The target was an acyl-CoA thioesterase from Bacteroidota.

Target sequence: MVPSYANFGDKVHGGVILSIMDKVAYATAVKHCEGYVVTVGVDGVEFHEPVEIGNLLTLKSRVNYVGKTSMIIGIRAESTDIKTGKITHTNTAYFTMTMKPSESPTEVPGLILRNEEDIRRFAEGKYMKQLGSEKRKMLKGSMEDKSQEELRQMIAGERMQLG

Starting nanobody, numbered sequentially along the chain: EVQLLESGGGLVQPGGSLRLSCAASGRTVNFIWMAWFRQAPGKERELVSEIYSSGSTNYADSVKGRFTISRDNSKNTLYLQMNSLKPEDTAVYYCNALDDTSGGIVLYWGQGTLVTVSS

Folding the sequences together gives this model.
Amino acid sequence: MVPSYANFGDKVHGGVILSIMDKVAYATAVKHCEGYVVTVGVDGVEFHEPVEIGNLLTLKSRVNYVGKTSMIIGIRAESTDIKTGKITHTNTAYFTMTMKPSESPTEVPGLILRNEEDIRRFAEGKYMKQLGSEKRKMLKGSMEDKSQEELRQMIAGERMQLG
Amino acid sequence: EVQLLESGGGLVQPGGSLRLSCAASGRTVNFIWMAWFRQAPGKERELVSEIYSSGSTNYADSVKGRFTISRDNSKNTLYLQMNSLKPEDTAVYYCNALDDTSGGIVLYWGQGTLVTVSS
Repeated sequence: MVPSYANFGDKVHGGVILSIMDKVAYATAVKHCEGYVVTVGVDGVEFHEPVEIGNLLTLKSRVNYVGKTSMIIGIRAESTDIKTGKITHTNTAYFTMTMKPSESPTEVPGLILRNEEDIRRFAEGKYMKQLGSEKRKMLKGSMEDKSQEELRQMIAGERMQLG
Repeated sequence: EVQLLESGGGLVQPGGSLRLSCAASGRTVNFIWMAWFRQAPGKERELVSEIYSSGSTNYADSVKGRFTISRDNSKNTLYLQMNSLKPEDTAVYYCNALDDTSGGIVLYWGQGTLVTVSS
């Protein structure tokens, strides 16, 4: 260890951890579909504890759900304190990856579900897709039709002032 | 147990060059991704360059055309060739790697090597 180097950022910023998880999601997705993929959404990213430099970070990834051209990759992050060996679950995140068109038309290969946990994860992924779609519908349709009076009623008593 | 050991940092004048190395020690590893990050005093850590096991690479816009990432799988070593160095390249440079193990994908961080660019 070089002490002078240790004085630069002794904790890993959440944005860096998220970017690492994206690399894991990308690698997992490419391994499944053998195609070019991009990240189109991330859900569930909550960093309950900082990840310290020097701790071992393990990311357990799998393809939870597949659609026609999309995949949901679940990633569980665990931090291991190398001095004590204590393992802490720091976050679980879900990356929605989509396969970009190539010279040959291809679909994401189907997923083989081998146990009850696989089935649960697939159902959760499907539900997450449905919730995302419903959220977009609710915001566009419901909010676009509301009058100023209705909007003011909705936020009455919240921590704001009208200027 | 895998350890990443950076070397090659130092003091260099603007316009100069440095080559950073990051050697992985310990058991044989299956690195699916390796990268260089840097952190300047008072700033957040940022991605400088990355390389996937496929050979695919990416660079931060601020270093494109000046820095080249490469790896030597036979030596488990990652390199960063830094040319046309500028004062804003002054930072601690960290090597990162993702090792695909049976227990999960493990992130390793190096301890960093200081690069100072000043006249």

All structures and binding effects reported here were predicted computationally, not measured in experiments.

## Variant 1: L98Q

Binder L98, in CDR3, lay against target I20 and V24. The L98Q variant was predicted to be a far worse binder than the starting design. It could not be placed reliably on the target, probably because a polar amide suited these aliphatic side chains poorly.

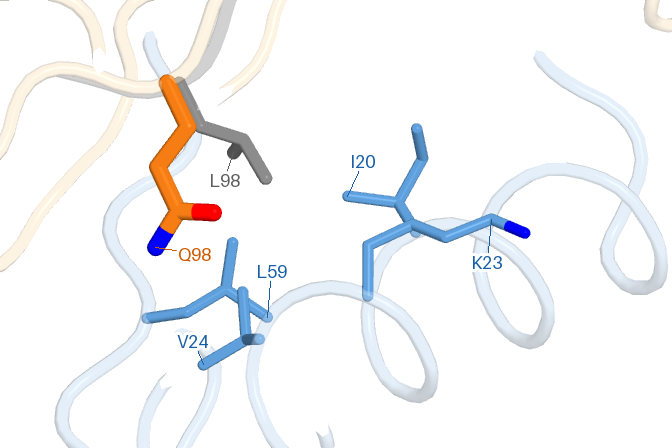
L98Q overlaid on the earlier pose, with the old side chain gray, the new one orange and target I20, K23, V24 and L59 blue. The close-ups each come from a single predicted structure, whose polar contacts are dashed; a bond that most other predictions lack is treated as absent in the text.

## Variant 2: L98G, I105M, V106A

These swaps replaced binder L98, I105 and V106, which together contacted target I20, V24, L56 and the L59 backbone. For predicted binding, the combination was highly detrimental. No dependable pose emerged. Glycine and alanine likely removed useful nonpolar surface, although no swap was isolated.

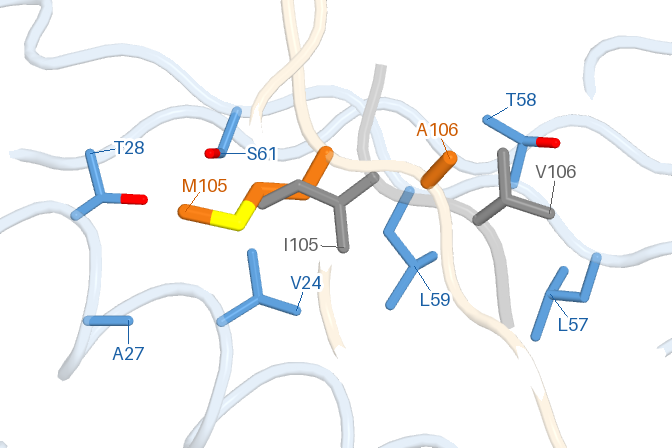
I105M and V106A near target V24, L57, T58 and L59.

## Variant 3: W33D

Binder W33, in CDR1, rested on target K23. In the W33D variant, the modelled hold on the target was much weaker. The binding geometry was uncertain. Aspartate can pair with lysine, but apparently could not replace a broad ring lying along its hydrocarbon stem.

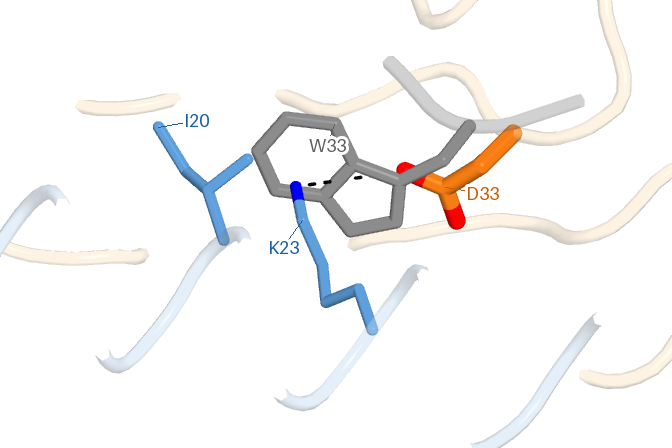
W33D beside target I20 and K23.

## Variant 4: D100L

Binder D100 only grazed target K31. Carrying D100L, the binder formed a far weaker computed interaction than the running best. Its placement was unresolved. Losing a negative charge near the lysine may have mattered, but so faint a contact did not explain so large a loss.

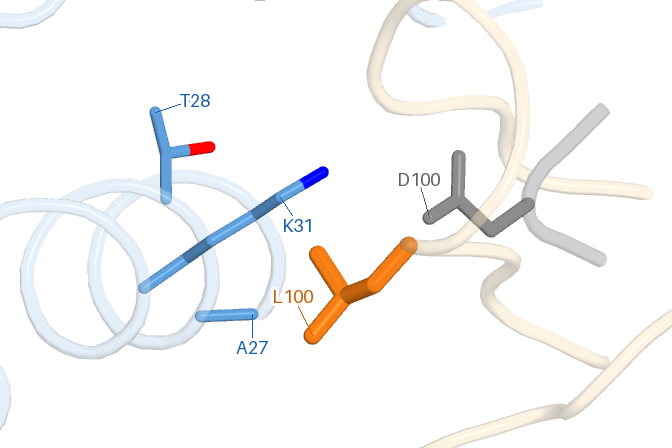
D100L near target A27, T28 and K31.

## Variant 5: E50P

Binder E50, in CDR2, formed a salt bridge with target K23. With E50P, the modelled complex seemed much more loosely bound. No reliable arrangement was found, plausibly because proline removed the charge pairing and could also have distorted the backbone.

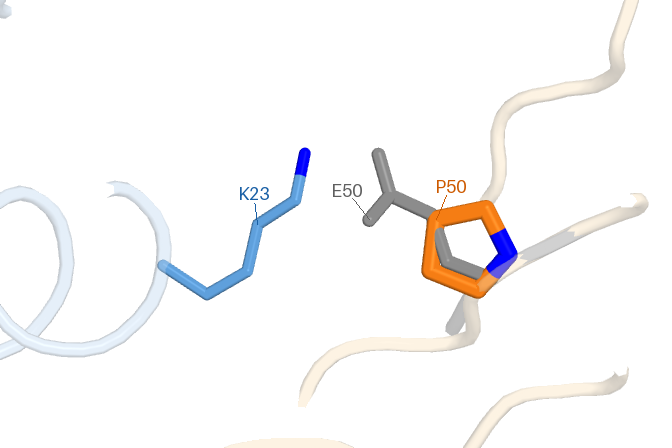
E50P overlaid on the earlier pose beside target K23.

## Variant 6: Y52R, D100A, G104N

Binder Y52 leaned on target Y26, while binder D100 brushed target K31 and binder G104 skimmed target T58, L59 and K60. The triple variant was predicted to be a far worse binder than the running best. Its contacts could not be established. Adding arginine and removing an acid may together have been unfavorable near the target's lysines.

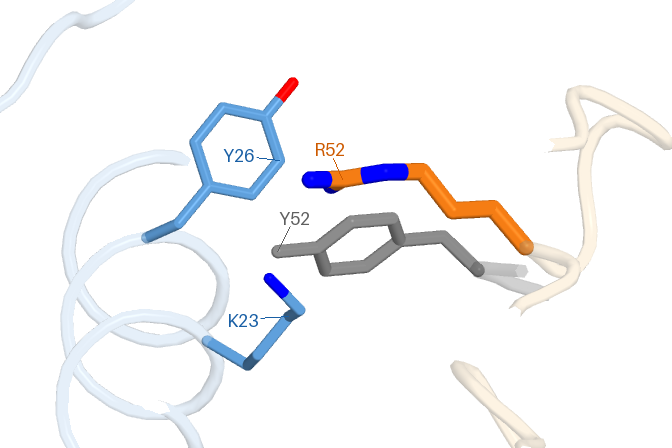
Y52R beside target K23 and Y26.

## Variant 7: L98P

Proline replaced binder L98, the leucine against target I20 and V24. In terms of computed binding, L98P was strongly detrimental. The model gave no trustworthy pose. As with glutamine, lost hydrophobic packing was a likely cause, perhaps compounded by backbone strain.

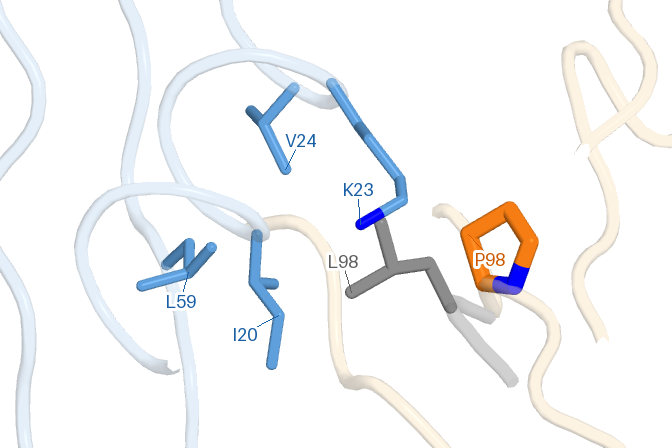
L98P among target I20, K23, V24 and L59.

## Variant 8: W33R, N96H, I105K

Binder W33 contacted target K23, and binder N96 lightly touched target I20. Binder I105 met target V24 and shared a backbone hydrogen bond with target L59. With all three swapped, the predicted hold on the target was much weaker. No clear binding mode remained. Positive charges near target K23 and nonpolar V24 were plausible causes, but could not be separated.

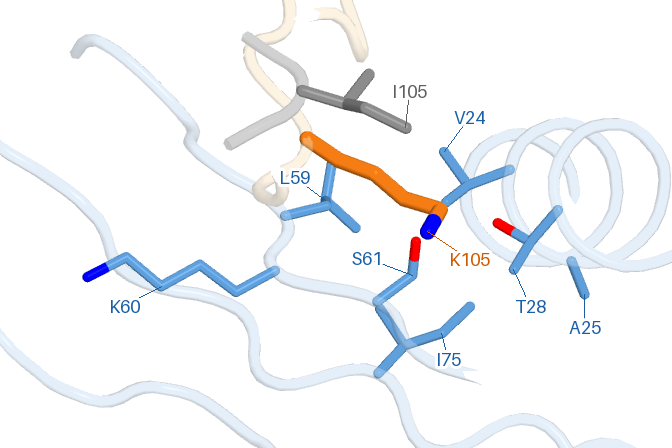
I105K overlaid on the earlier pose near target V24, T28 and L59.

## Variant 9: L107N

Binder L107 sat against target I20 and hydrogen-bonded to target L57, backbone to backbone. Carrying L107N, the binder formed a stronger predicted interaction than the running best, and the swap was carried forward. The pose shifted, and N107 kept both contacts while also packing against L57. The smaller, polar side chain may have allowed a better fit along this target strand.

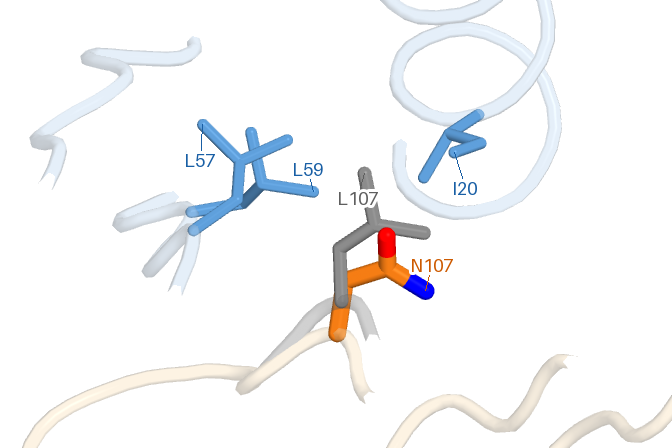
L107N beside target I20, L57 and L59.

## Variant 10: W33Q, N107W, Y108A

Binder W33 had contacted target K23, binder N107 target I20 and L57, and binder Y108 target L56. With these three swaps, the computed complex seemed far more loosely bound. The binder had no dependable position. Removing two aromatic contacts, crowding position 107, or both could have been responsible.

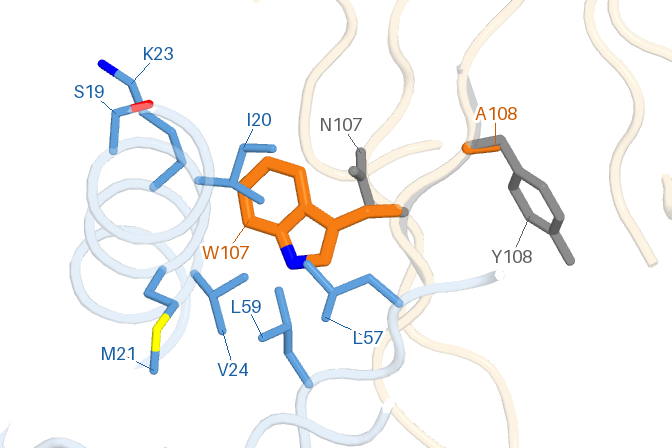
N107W and Y108A overlaid on the earlier pose near target I20, V24, L57 and L59.

## Variant 11: E50Y, V106M, N107V

Binder E50 paired with target K23, binder V106 grazed target L57 and T58, and binder N107 engaged target I20 and L57. This variant was expected to be a much worse binder than the running best. Its pose was indeterminate. Loss of the salt bridge would fit the E50P result, though the other swaps may have contributed.

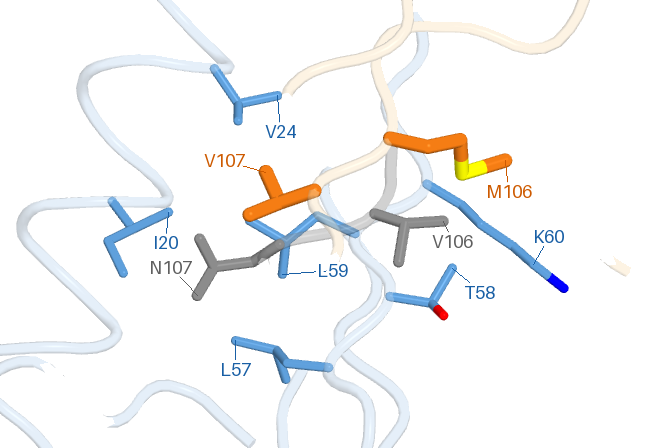
N107V and V106M near target I20, L57, T58 and L59.

## Variant 12: Y108E

Binder Y108 lay on target L56. As far as predicted binding went, Y108E was detrimental. E108 scarcely reached L56, suggesting that a charged, flexible side chain covered this leucine less well than an aromatic ring.

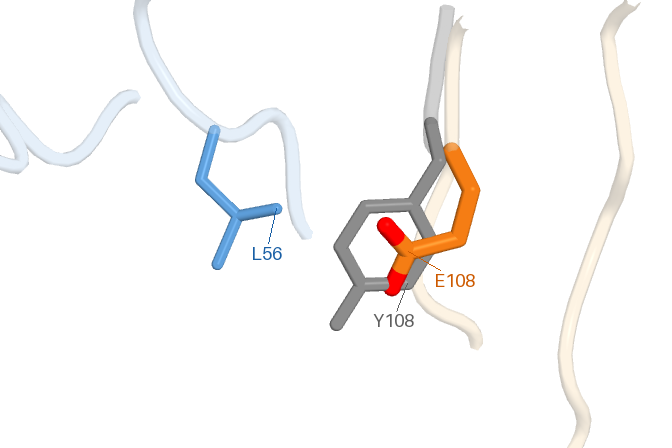
Y108E beside target L56.

## Variant 13: I105F

Binder I105 touched target V24 and hydrogen-bonded to the target L59 backbone. In the I105F variant, the modelled hold on the target was stronger, making it the running best. F105 retained both contacts and also reached target A27. The ring probably covered more of the helix, offsetting the packing lost between binder Y52 and target Y26 and between binder L98 and target I20.

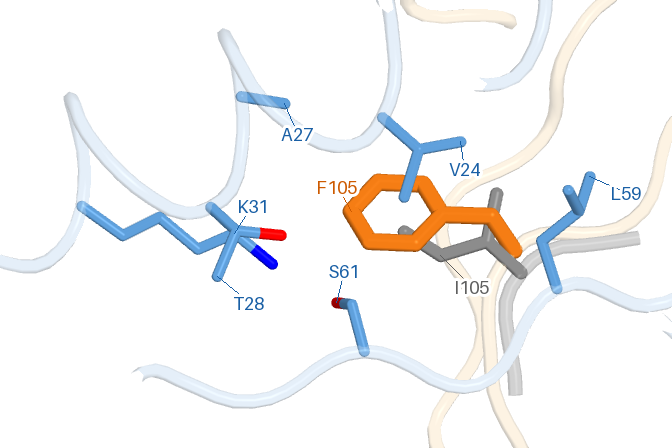
I105F among target V24, A27, T28 and L59.

## Variant 14: Y52F, G103A, V106I

Binder Y52 now hydrogen-bonded to target K23, binder G103 brushed target T58 and K60, and binder V106 rested on target L56. Carrying all three swaps, the binder formed a stronger computed interaction than the running best, and all were kept.

F52 packed against K23, A103 remained peripheral and I106 stayed on L56, while binder L98 regained target I20. Better nonpolar packing was a plausible reason, but no single swap could be credited.

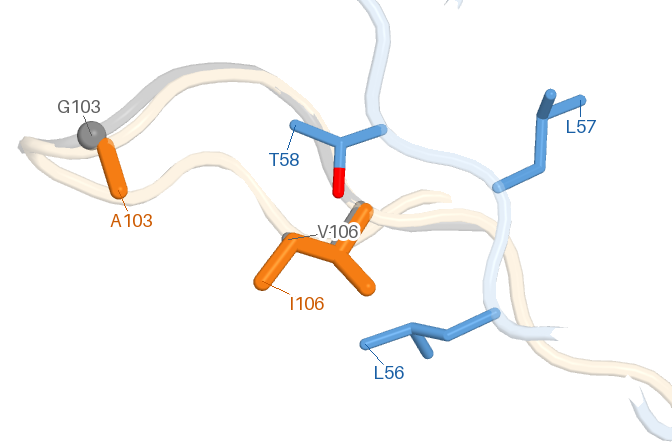
V106I and G103A with target L56, L57 and T58.

## Variant 15: D100G, G104M, N107S

Binder D100 by now formed a salt bridge with target K31, binder G104 skimmed target L59, and binder N107 contacted target I20 and L57. With these swaps, the predicted complex seemed much more loosely bound.

G100 made no lasting contact, S107 kept its packing and backbone bond with L57, and both S107 and binder L98 lost I20. These losses apparently outweighed new packing of M104 on target T58 and a new backbone hydrogen bond between binder A103 and target S61.

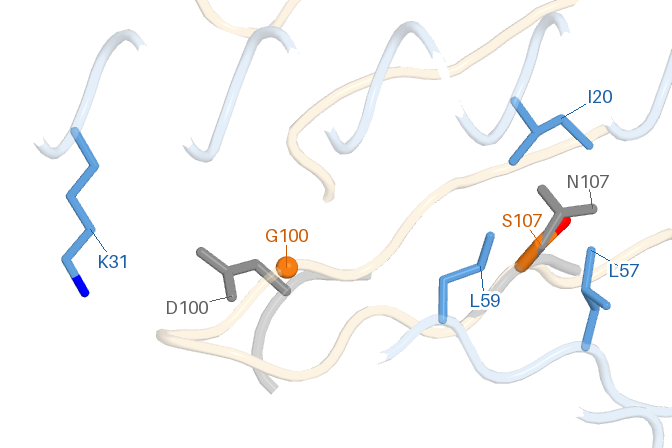
N107S and D100G with target I20, K31, L57 and L59.

## Variant 16: L98Y

Binder L98 was nestled against target I20, K23 and V24. The L98Y variant was predicted to be a far worse binder than the running best. It yielded no credible pose. Tyrosine was probably too bulky, implying that this position depended on leucine's shape as well as its hydrophobicity.

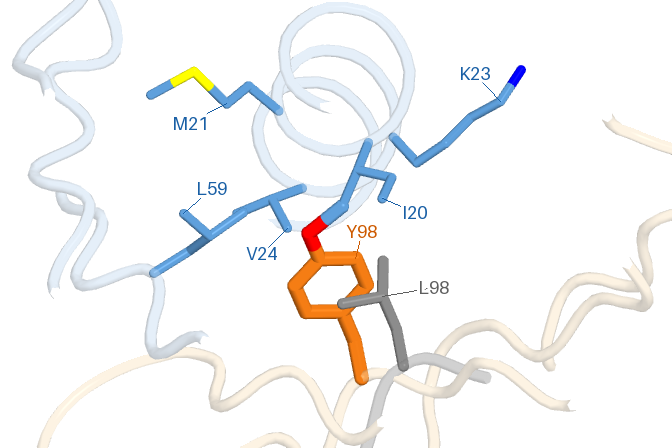
L98Y among target I20, M21, K23, V24 and L59.

## Variant 17: N107L

This swap restored the original leucine at binder N107, which contacted target I20 and L57. For modelled binding, N107L was detrimental. L107 kept the same packing and backbone bond, so its own contacts did not explain the result. Binder L98 lost target K23, possibly reflecting a change in how the loop sat.

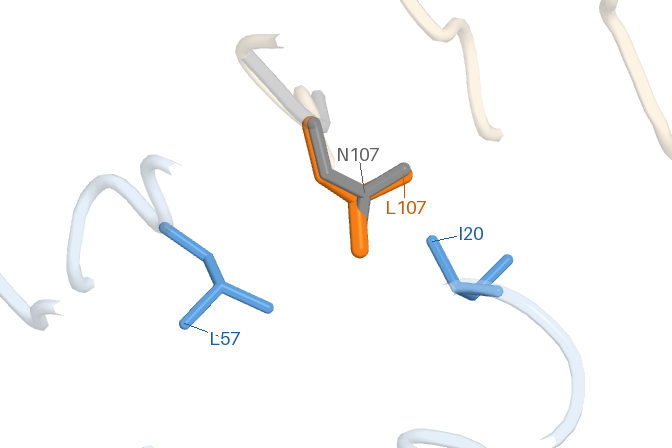
N107L beside target I20 and L57.

## Variant 18: F52L

Binder F52 leaned on target K23. In the F52L variant, the predicted hold on the target was essentially unchanged, and the running best was retained. L52 made no consistent target contact, suggesting that the ring's packing had contributed little.

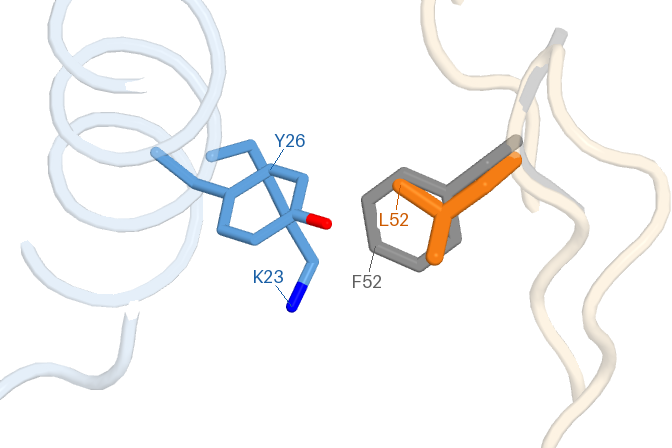
F52L near target K23 and Y26.

## The overall best design

Variant 14, carrying Y52F, G103A, I105F, V106I and L107N, was the overall best. It was predicted to bind far better than the starting nanobody, and its interface was modelled with confidence.

Final sequence: EVQLLESGGGLVQPGGSLRLSCAASGRTVNFIWMAWFRQAPGKERELVSEIFSSGSTNYADSVKGRFTISRDNSKNTLYLQMNSLKPEDTAVYYCNALDDTSAGFINYWGQGTLVTVSS

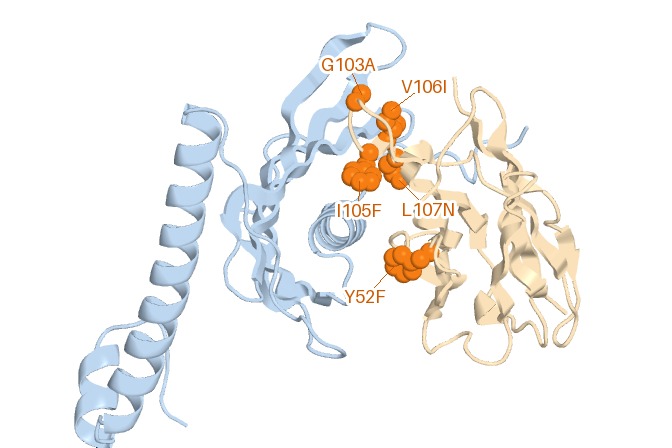
The final complex, with the target pale blue, the binder pale orange and side chains that differ from the start as orange spheres.

The predictions favored a binder whose CDR3 paired with the target strand, through backbone bonds from positions 105 and 107 to target L59 and L57, while covering helical target residues I20, V24 and A27. The preferred side chains were leucine at 98, phenylalanine at 105 and asparagine at 107, with tyrosine at 108 and an aliphatic residue at 106 on target L56. Acids at binder positions 50 and 100 complemented target K23 and K31, and binder W33 supplied a broad ring against target I20 and K23. Position 52 accepted either phenylalanine or leucine.

The predictions disfavored polar, bulky aromatic or proline replacements at binder position 98, acids in place of the rings at 33 and 108, and removal of either lysine-facing acid.